# A nanobody against a helix of a DUF4174 protein

A glutamate stood out on the target's surface, midway along a helical stretch and with a small glycine and alanine close by. The target was a DUF4174 domain-containing protein from Alphaproteobacteria, and the binder was a 112-residue nanobody. All structures and outcomes here were computed from models of the interface, not measured.

Target sequence: MRAMGLAVAAMMLAALPAQAGMERFTWANRPLVVLAPDADHPALGEQRAIAEAHAAGFRERDMVVVTLAGDGPVRVDGEPARDVDPAALRARFGVAHDAFRALLVGKDGTVKLSRGESIAADTLFRTIDAMPMRQREMREQGDG

Starting nanobody: EVQLVESGGGLVQAGGSLRLSCVASGITISGDPMAWYRQPPGNERDWVATIVDGKGVPADSVKGRFTVSRDNAKNTLYLQMNSLEPEDTATYYCWDRRAKIWGQGTLVTVSS

Computed backbone of the complex, before any changes:
């Protein structure tokens, strides 16, 4: 009785906390979540430069860039997103306030990549393009 | 031998400008993520600016004053520093992320 109840509760809780203010992206976008201890962290600058250089490829894959430096605000593609709580965002991904982390989140809300440094565009794109949902999207786009 | 060599440092008055160069030898730097760092006297090394995939991003503390760029034909990374302040006094280092190498540094002194 104890083991069964705990397993069910844990599974239900894990599904619910995955939103953490990110529910608007589920089934719509693939967020690249970038958490940094401050705005001048070099890996944050690197990741922003990558996103800017590959903007068309990001758009094609329904990516958005979600950044949090220090105490915020959280930004989505550079614009403040006041509906996303900084502390909740860090808690969702288990990232300390003094740590850098870049995370690729799938349309299903689960983490697909997690790195302590910026993620290259090639790595992001190859990871996304290997997903079954993305492969269907590419076929539907080509089939017109 | 693979190395990065910074140059262009020196003494400059507050409000002045300098352009730093980082010349690579033994490797081709085109396409490499690269950065400038600086170490003020008695302090830790601080990030200044990064160039990745043709896009330069400065640290907030130098935004609007410093610009990073690269000339692939000359295998050289640049840092254009304008409106220099005494707080910009530091040894400036070039860093190539792919090769994981630092230059030797060039000293910039900004007098008030």
């Amino acid at each position: 009785m104890r083991a069964m109840g705990l397993a069910v509760a844990a599974m239900m809780l894990a599904a619910l906390p995955a939103q953490a203010g990110m529910e608007r992206f589920t089934w719509a976008n693939r967020p690249l979540v970038v958490l940094a201890p401050d705005a001048d962290h070099p890996a944050l600058g690197e990741q922003r430069a990558i996103a800017e250089a590959h903007a068309a490829g990001f758009r094609e894959r329904d990516m958005v860039v979600v950044t949090l430096a220090g105490d915020g605000p959280v930004r989505v593609d550079g614009e403040p997103a006041r509906d996303v709580d900084p502390a909740a965002l860090r808690a969702r991904f288990g990232v300390a306030h003094d740590a850098f982390r870049a995370l690729l989140v799938g349309k299903d809300g689960t983490v697909k990549l997690s790195r302590g440094e910026s993620i290259a565009a090639d790595t992001l794109f190859r990871t996304i393009d290997a997903m079954p949902m993305r492969q269907r999207e590419m076929r539907e786009q080509g089939d017109g | 031998e693979v190395q990065l060599v910074e140059s262009g440092g020196g003494l400059v008055q507050a409000g002045g400008s300098l352009r730093l160069s980082c010349v690579a030898s033994g490797i081709t730097i085109s396409g490499d993520p690269m950065a400038w760092y600086r170490q003020p006297p008695g302090n830790e090394r601080d990030w200044v600016a990064t160039i990745v995939d043709g896009k330069g991003v400065p640290a907030d503390s130098v935004k609007g004053r410093f610009t990073v760029s690269r000339d692939n034909a000359k295998n050289t990374l640049y840092l254009q520093m304008n409106s220099l302040e005494p707080e910009d006094t530091a040894t400036y280092y070039c860093w190539d992320r792919r090769a994981k190498i630092w230059g030797q540094g060039t000293l910039v002194t900004v007098s008030s």

Numbering ran sequentially along each chain, without an antibody scheme. The glutamate, target E46, formed a salt bridge with binder R97 in CDR3. The binder's CDR2 lay along the helix as far as target H54, while its framework residues W47 and D60 met target D40 in the preceding loop. Each round began from the current lead, initially this design.

## CDR2 along the helix

Round 1 combined T50R, V52I and D53I, and predicted affinity decreased. Binder T50 had rested against target E46, binder V52 had touched target E46, A49 and I50, and binder D53 had hydrogen-bonded to target H54. Isoleucine could not make that bond, and all the replacements added bulk. The variant could not be placed reliably, and the cause remained unclear.

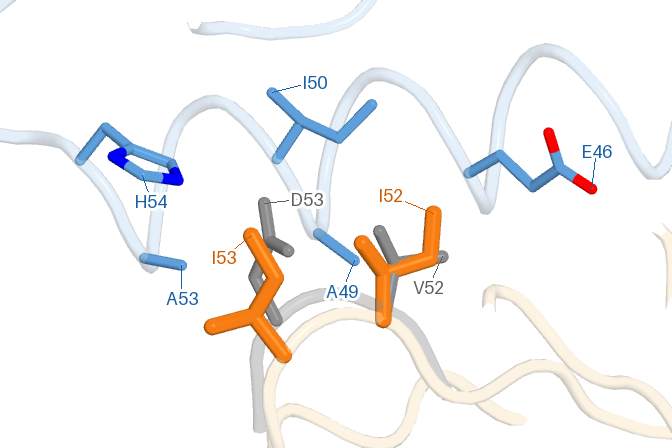
D53I and V52I overlaid on the earlier pose near target E46, A49, I50 and H54, with old side chains gray, new ones orange and target residues blue. These views use one predicted model apiece and draw its polar contacts as dashes; the description keeps to bonds found in a majority of the models.

In round 2, T50P was expected to hurt. The threonine had touched target E46, but the proline variant had no dependable pose. Proline lacks a backbone amide hydrogen and may have distorted the strand leading into CDR2.

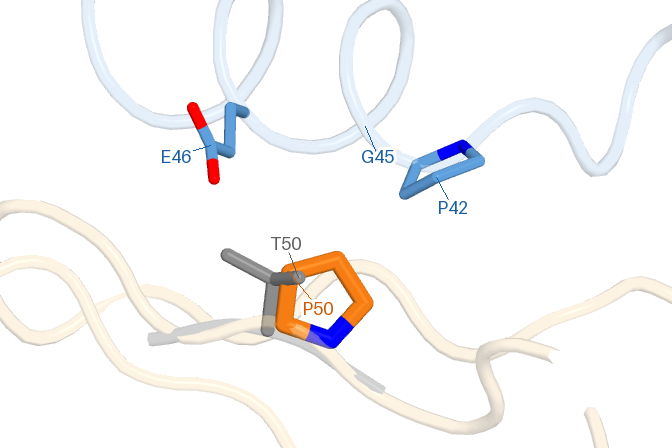
T50P overlaid on the earlier pose beside target P42, G45 and E46.

Round 3 tested T50R alone, which was predicted to destabilize the complex. Arginine might seem a natural partner for target E46, yet no convincing binding mode emerged. That glutamate already paired with binder R97, so a second positive charge may have been hard to accommodate.

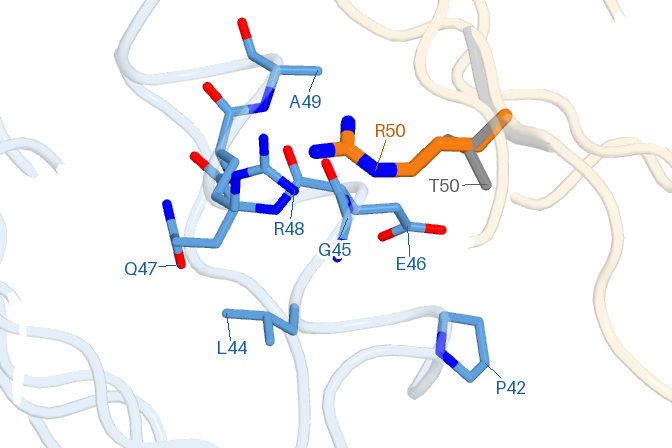
T50R overlaid on the earlier pose near target G45, E46, R48 and A49.

With V57D and A59I in round 4, predicted affinity fell. Binder V57 had covered target G45, R48 and A49, and binder A59 had sat against target D40. The new pose was uncertain; a charge over the small helix residues or crowding at the loop could have been responsible.

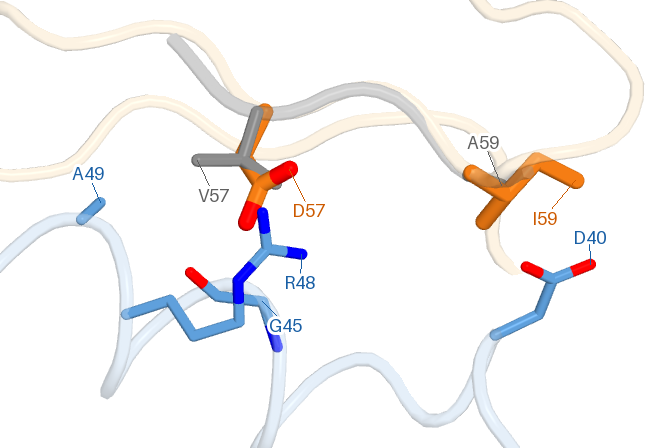
V57D and A59I overlaid on the earlier pose with target D40, G45, R48 and A49.

Round 5 paired T50F with D53E, and predicted affinity increased. The phenylalanine extended the contact from target E46 to G45 and A49, whose small size leaves room for a ring, and the glutamate kept the hydrogen bond to target H54. The nanobody also shifted: its R45 and D46 formed salt bridges with target D40 and R48 respectively, and its W47 moved from target D40 and P42 toward R48. Neither mutation could be credited alone, and both entered the current lead.

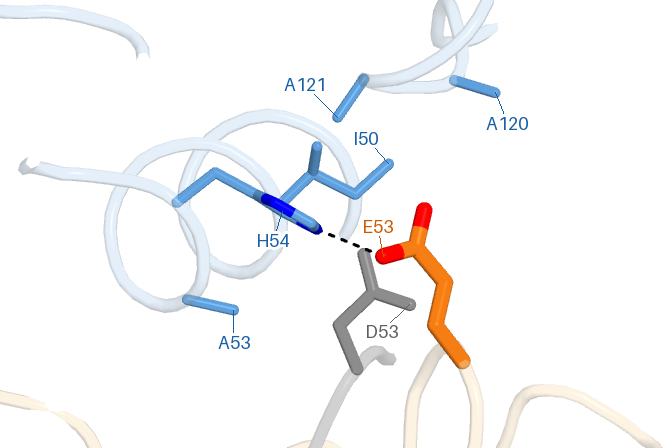
D53E beside target I50, A53 and H54.

F50Y and E53Y, in round 6, were predicted to destabilize the complex severely, and no reliable pose remained. The first added a hydroxyl to a ring lying on the helix, which may have been costly to bury. The second put a bulky ring in place of the acidic partner of target H54.

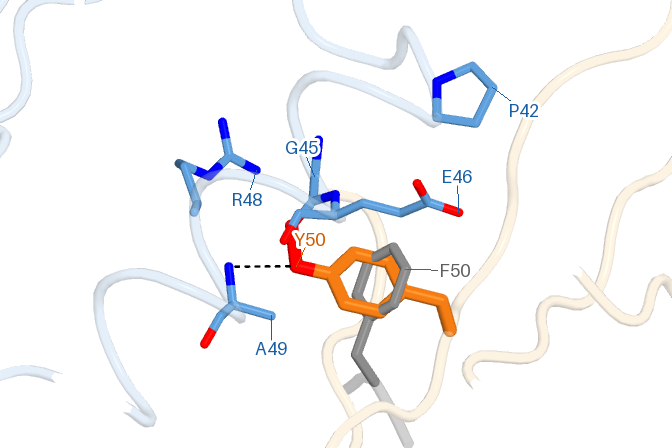
F50Y beside target G45, E46, R48 and A49.

Round 7 introduced V57L, and predicted affinity dropped sharply. In the current lead, the valine touched target A49; with leucine, the arrangement became uncertain. Both residues are hydrophobic, so shape probably mattered, perhaps along with valine's preference for an extended backbone.

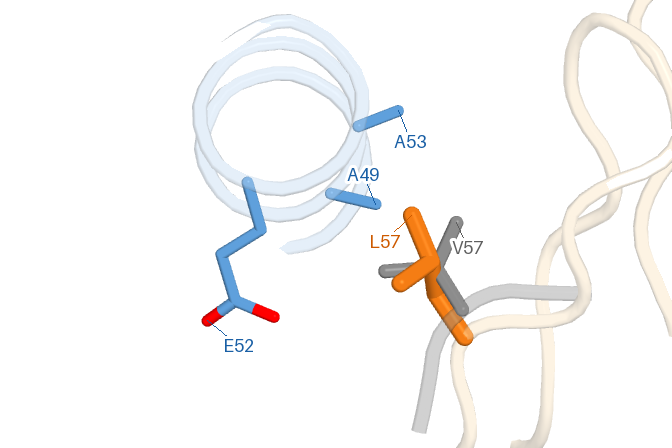
V57L near target A49, E52 and A53.

## CDR3 and the target's glutamates

In round 8, R97Y was expected to hurt badly. The arginine had formed salt bridges with target E46 and E117, which a neutral tyrosine could not do. The variant had no trustworthy pose, suggesting a need for positive charge here.

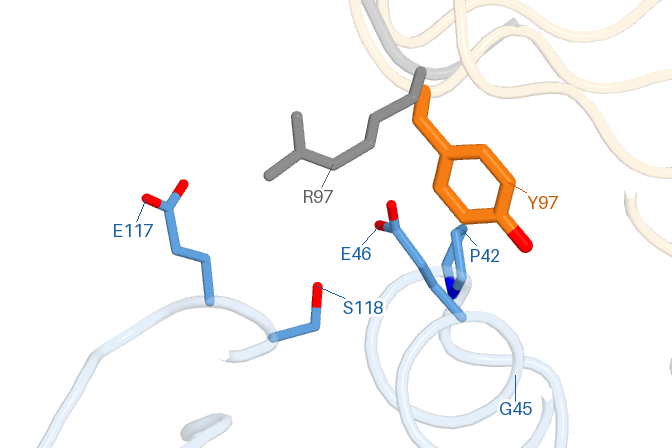
R97Y overlaid on the earlier pose near target E46, E117 and S118.

R97K followed in round 9 and was predicted to stabilize the complex. Lysine kept the contact and salt bridge with target E46 but gave up the bridge to E117, which thus appeared dispensable. The contacts did not explain the gain, though a smaller charged group may have fitted better. K97 was carried forward.

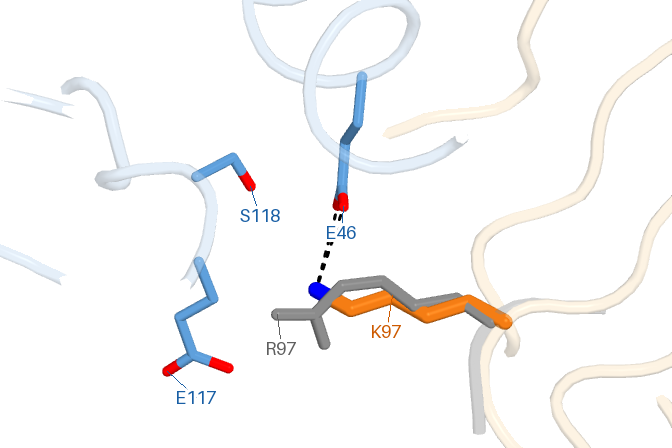
R97K with target E46, E117 and S118.

## CDR1 and CDR2 over the helix face

Round 10 brought together F50P, V52Y and K55Q, with a large decrease in predicted affinity. Binder K55 had only grazed target A53, but the other mutations removed the ring from the helix and placed a much larger residue at the contact with target A49 and I50. No pose was well supported. Proline at binder position 50 had also been unfavorable alone, although the blame here could not be divided.

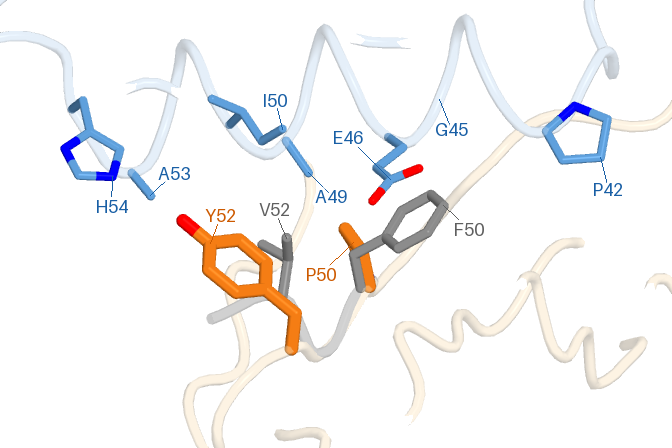
V52Y and F50P overlaid on the earlier pose near target G45, E46, A49 and I50.

For round 11, P33K, V52K and E53T were predicted to be strongly destabilizing. Binder P33, in CDR1, had just brushed target E46, and the variant could not be positioned with confidence. A lysine facing nonpolar target A49 and I50 was one plausible cost; another was that threonine might not reach target H54.

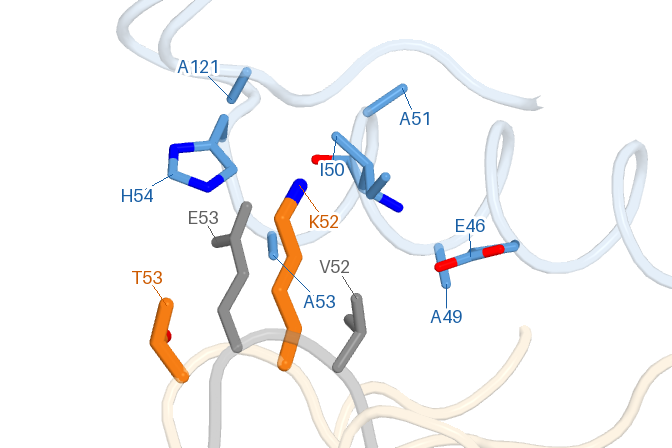
V52K and E53T overlaid on the earlier pose near target A49, I50, A53 and H54.

P33I and K55V left predicted affinity essentially unchanged in round 12. The isoleucine settled against target E46 and I50, and the valine against target E52 and A53, both fuller contacts than before. The pose shifted, however. Binder W47 gained hydrogen bonds to the backbone of target D40 and H41, while binder Y37 and R45 lost their hold on D40, including the salt bridge. Gains and losses may have cancelled, and the current lead stayed.

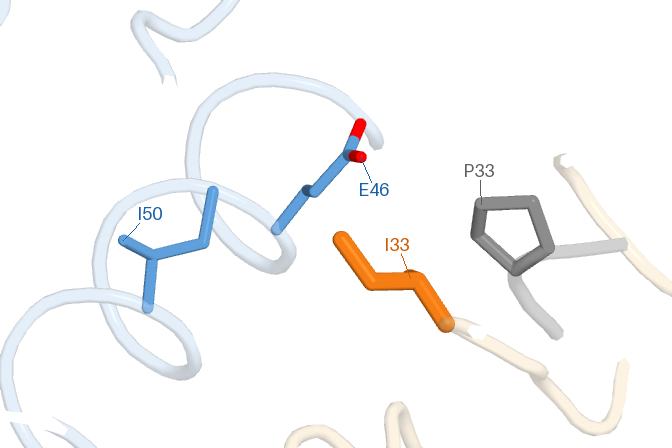
P33I beside target E46 and I50.

Round 13 combined P33I, F50T and K55V, and the set was expected to help. Binder I33 and V55 made the same contacts as in round 12, while the restored threonine touched only target E46. Binder Y37 and R45 again left target D40, and binder W47 returned to target D40 and P42. Binder E53 now lay against target A53, without its hydrogen bond to H54.

Only F50T separated this variant from the previous one, so threonine appeared to suit the I33 and V55 background better than phenylalanine did. Perhaps the smaller residue let its neighbors sit more comfortably on the helix. All three mutations were kept.

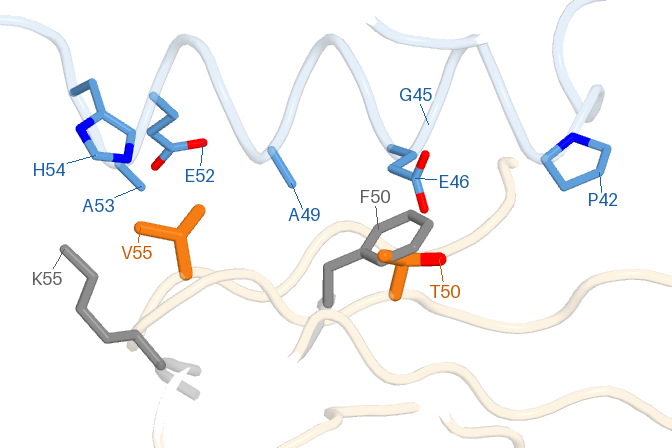
F50T and K55V with target G45, E46, A49, E52 and A53.

## CDR2 from the D40 loop to H54

Predicted affinity decreased steeply in round 14, with V55L and V57A. Leucine retained the contacts with target E52 and A53, whereas alanine traded the valine's packing against target R48 and A49 for a faint touch on G45 and A49. That loss was the likelier cause, though neither mutation was tested alone.

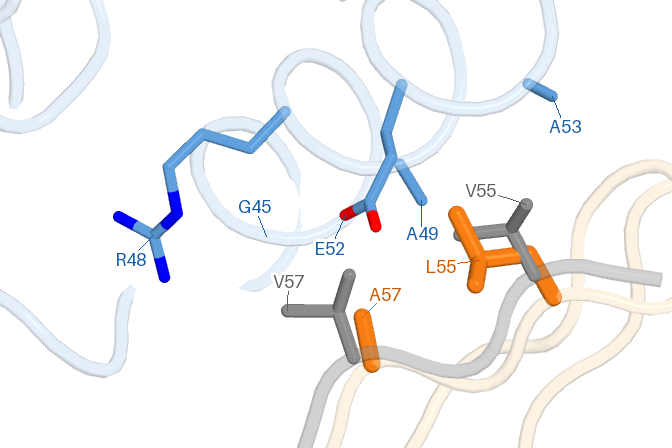
V55L and V57A along target G45, R48, A49, E52 and A53.

In round 15, A59Y was predicted to destabilize the complex greatly. The alanine had touched target D40, and tyrosine reached A39 as well. The wider contact did not account for the loss, but the ring may have crowded the loop.

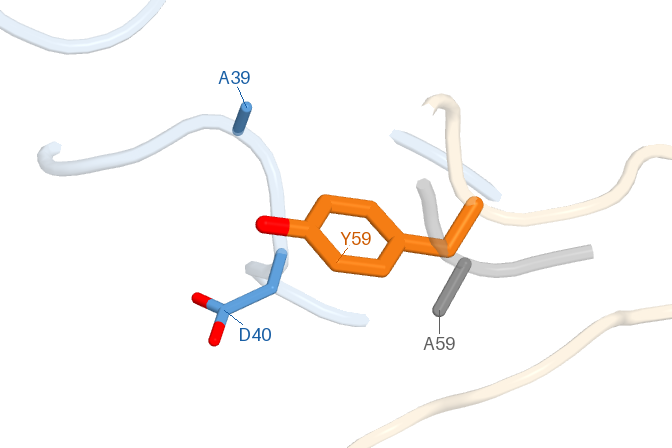
A59Y beside target A39 and D40.

Round 16 tried E53R, with no appreciable change in predicted affinity. Arginine kept the contact with target A53, hydrogen-bonded to its backbone and touched target H54. Tolerance of a charge reversal suggested that charge mattered little here, and E53 stayed in the current lead.

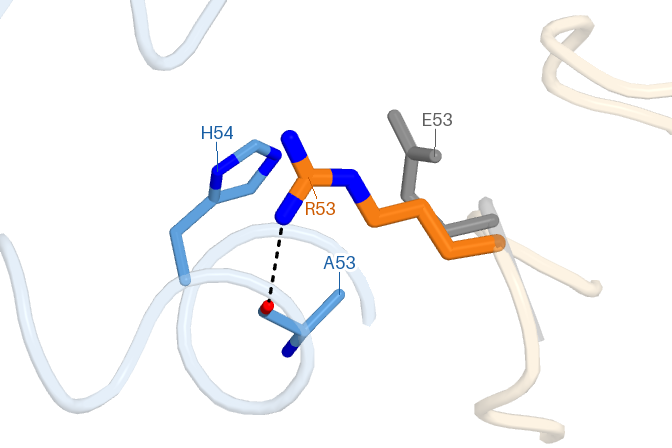
E53R near target A53 and H54.

T50A, V55A and A59S, in round 17, were expected to hurt considerably. They trimmed the side chains touching target E46, E52 and A53 and added a hydroxyl beside target D40. The complex could no longer be modelled reliably, plausibly because too much packing was removed at once.

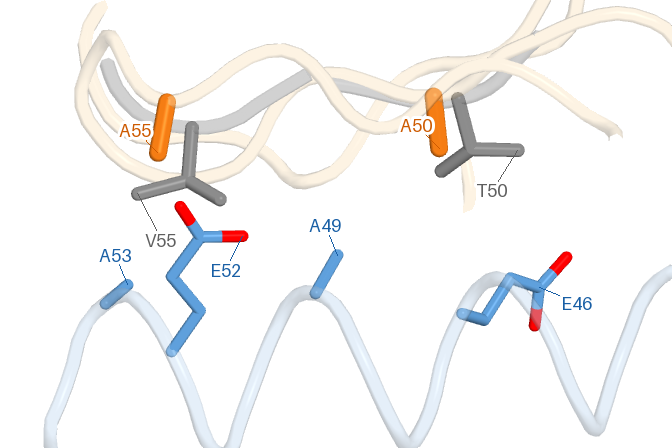
V55A and T50A overlaid on the earlier pose near target E46, A49, E52 and A53.

## The interface as a whole

The best design came from round 13 and differed from the start by P33I, D53E, K55V and R97K. Its modelled interface was confident, and it was predicted to bind far better than the starting nanobody.

Final nanobody: EVQLVESGGGLVQAGGSLRLSCVASGITISGDIMAWYRQPPGNERDWVATIVEGVGVPADSVKGRFTVSRDNAKNTLYLQMNSLEPEDTATYYCWDKRAKIWGQGTLVTVSS

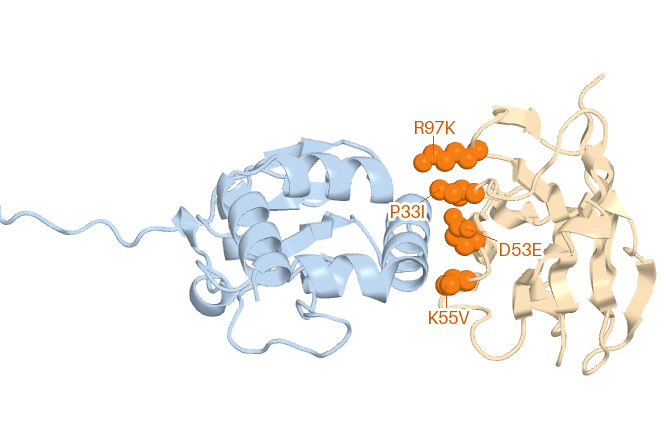
The final complex, with the target pale blue, the binder pale orange and side chains that differ from the start as orange spheres.

The predictions favored a positive charge at binder position 97 facing target E46, with lysine preferred to arginine. Along the helix they favored compact, branched side chains: binder I33 against target E46 and I50, binder T50 against target E46, and valines at binder positions 52, 55 and 57 covering the target from R48 to A53. Binder W47, A59 and D60 held the end near target D40, while binder position 53 accepted a long side chain of either charge.

The predictions argued most directly against proline or arginine at binder position 50, leucine at 57, and tyrosine at 59 or 97. Replacing binder V52 or shrinking the valines also fared poorly, though only in combinations. Overall, they favored a close, mostly nonpolar fit to the helix, joined to a salt bridge with target E46.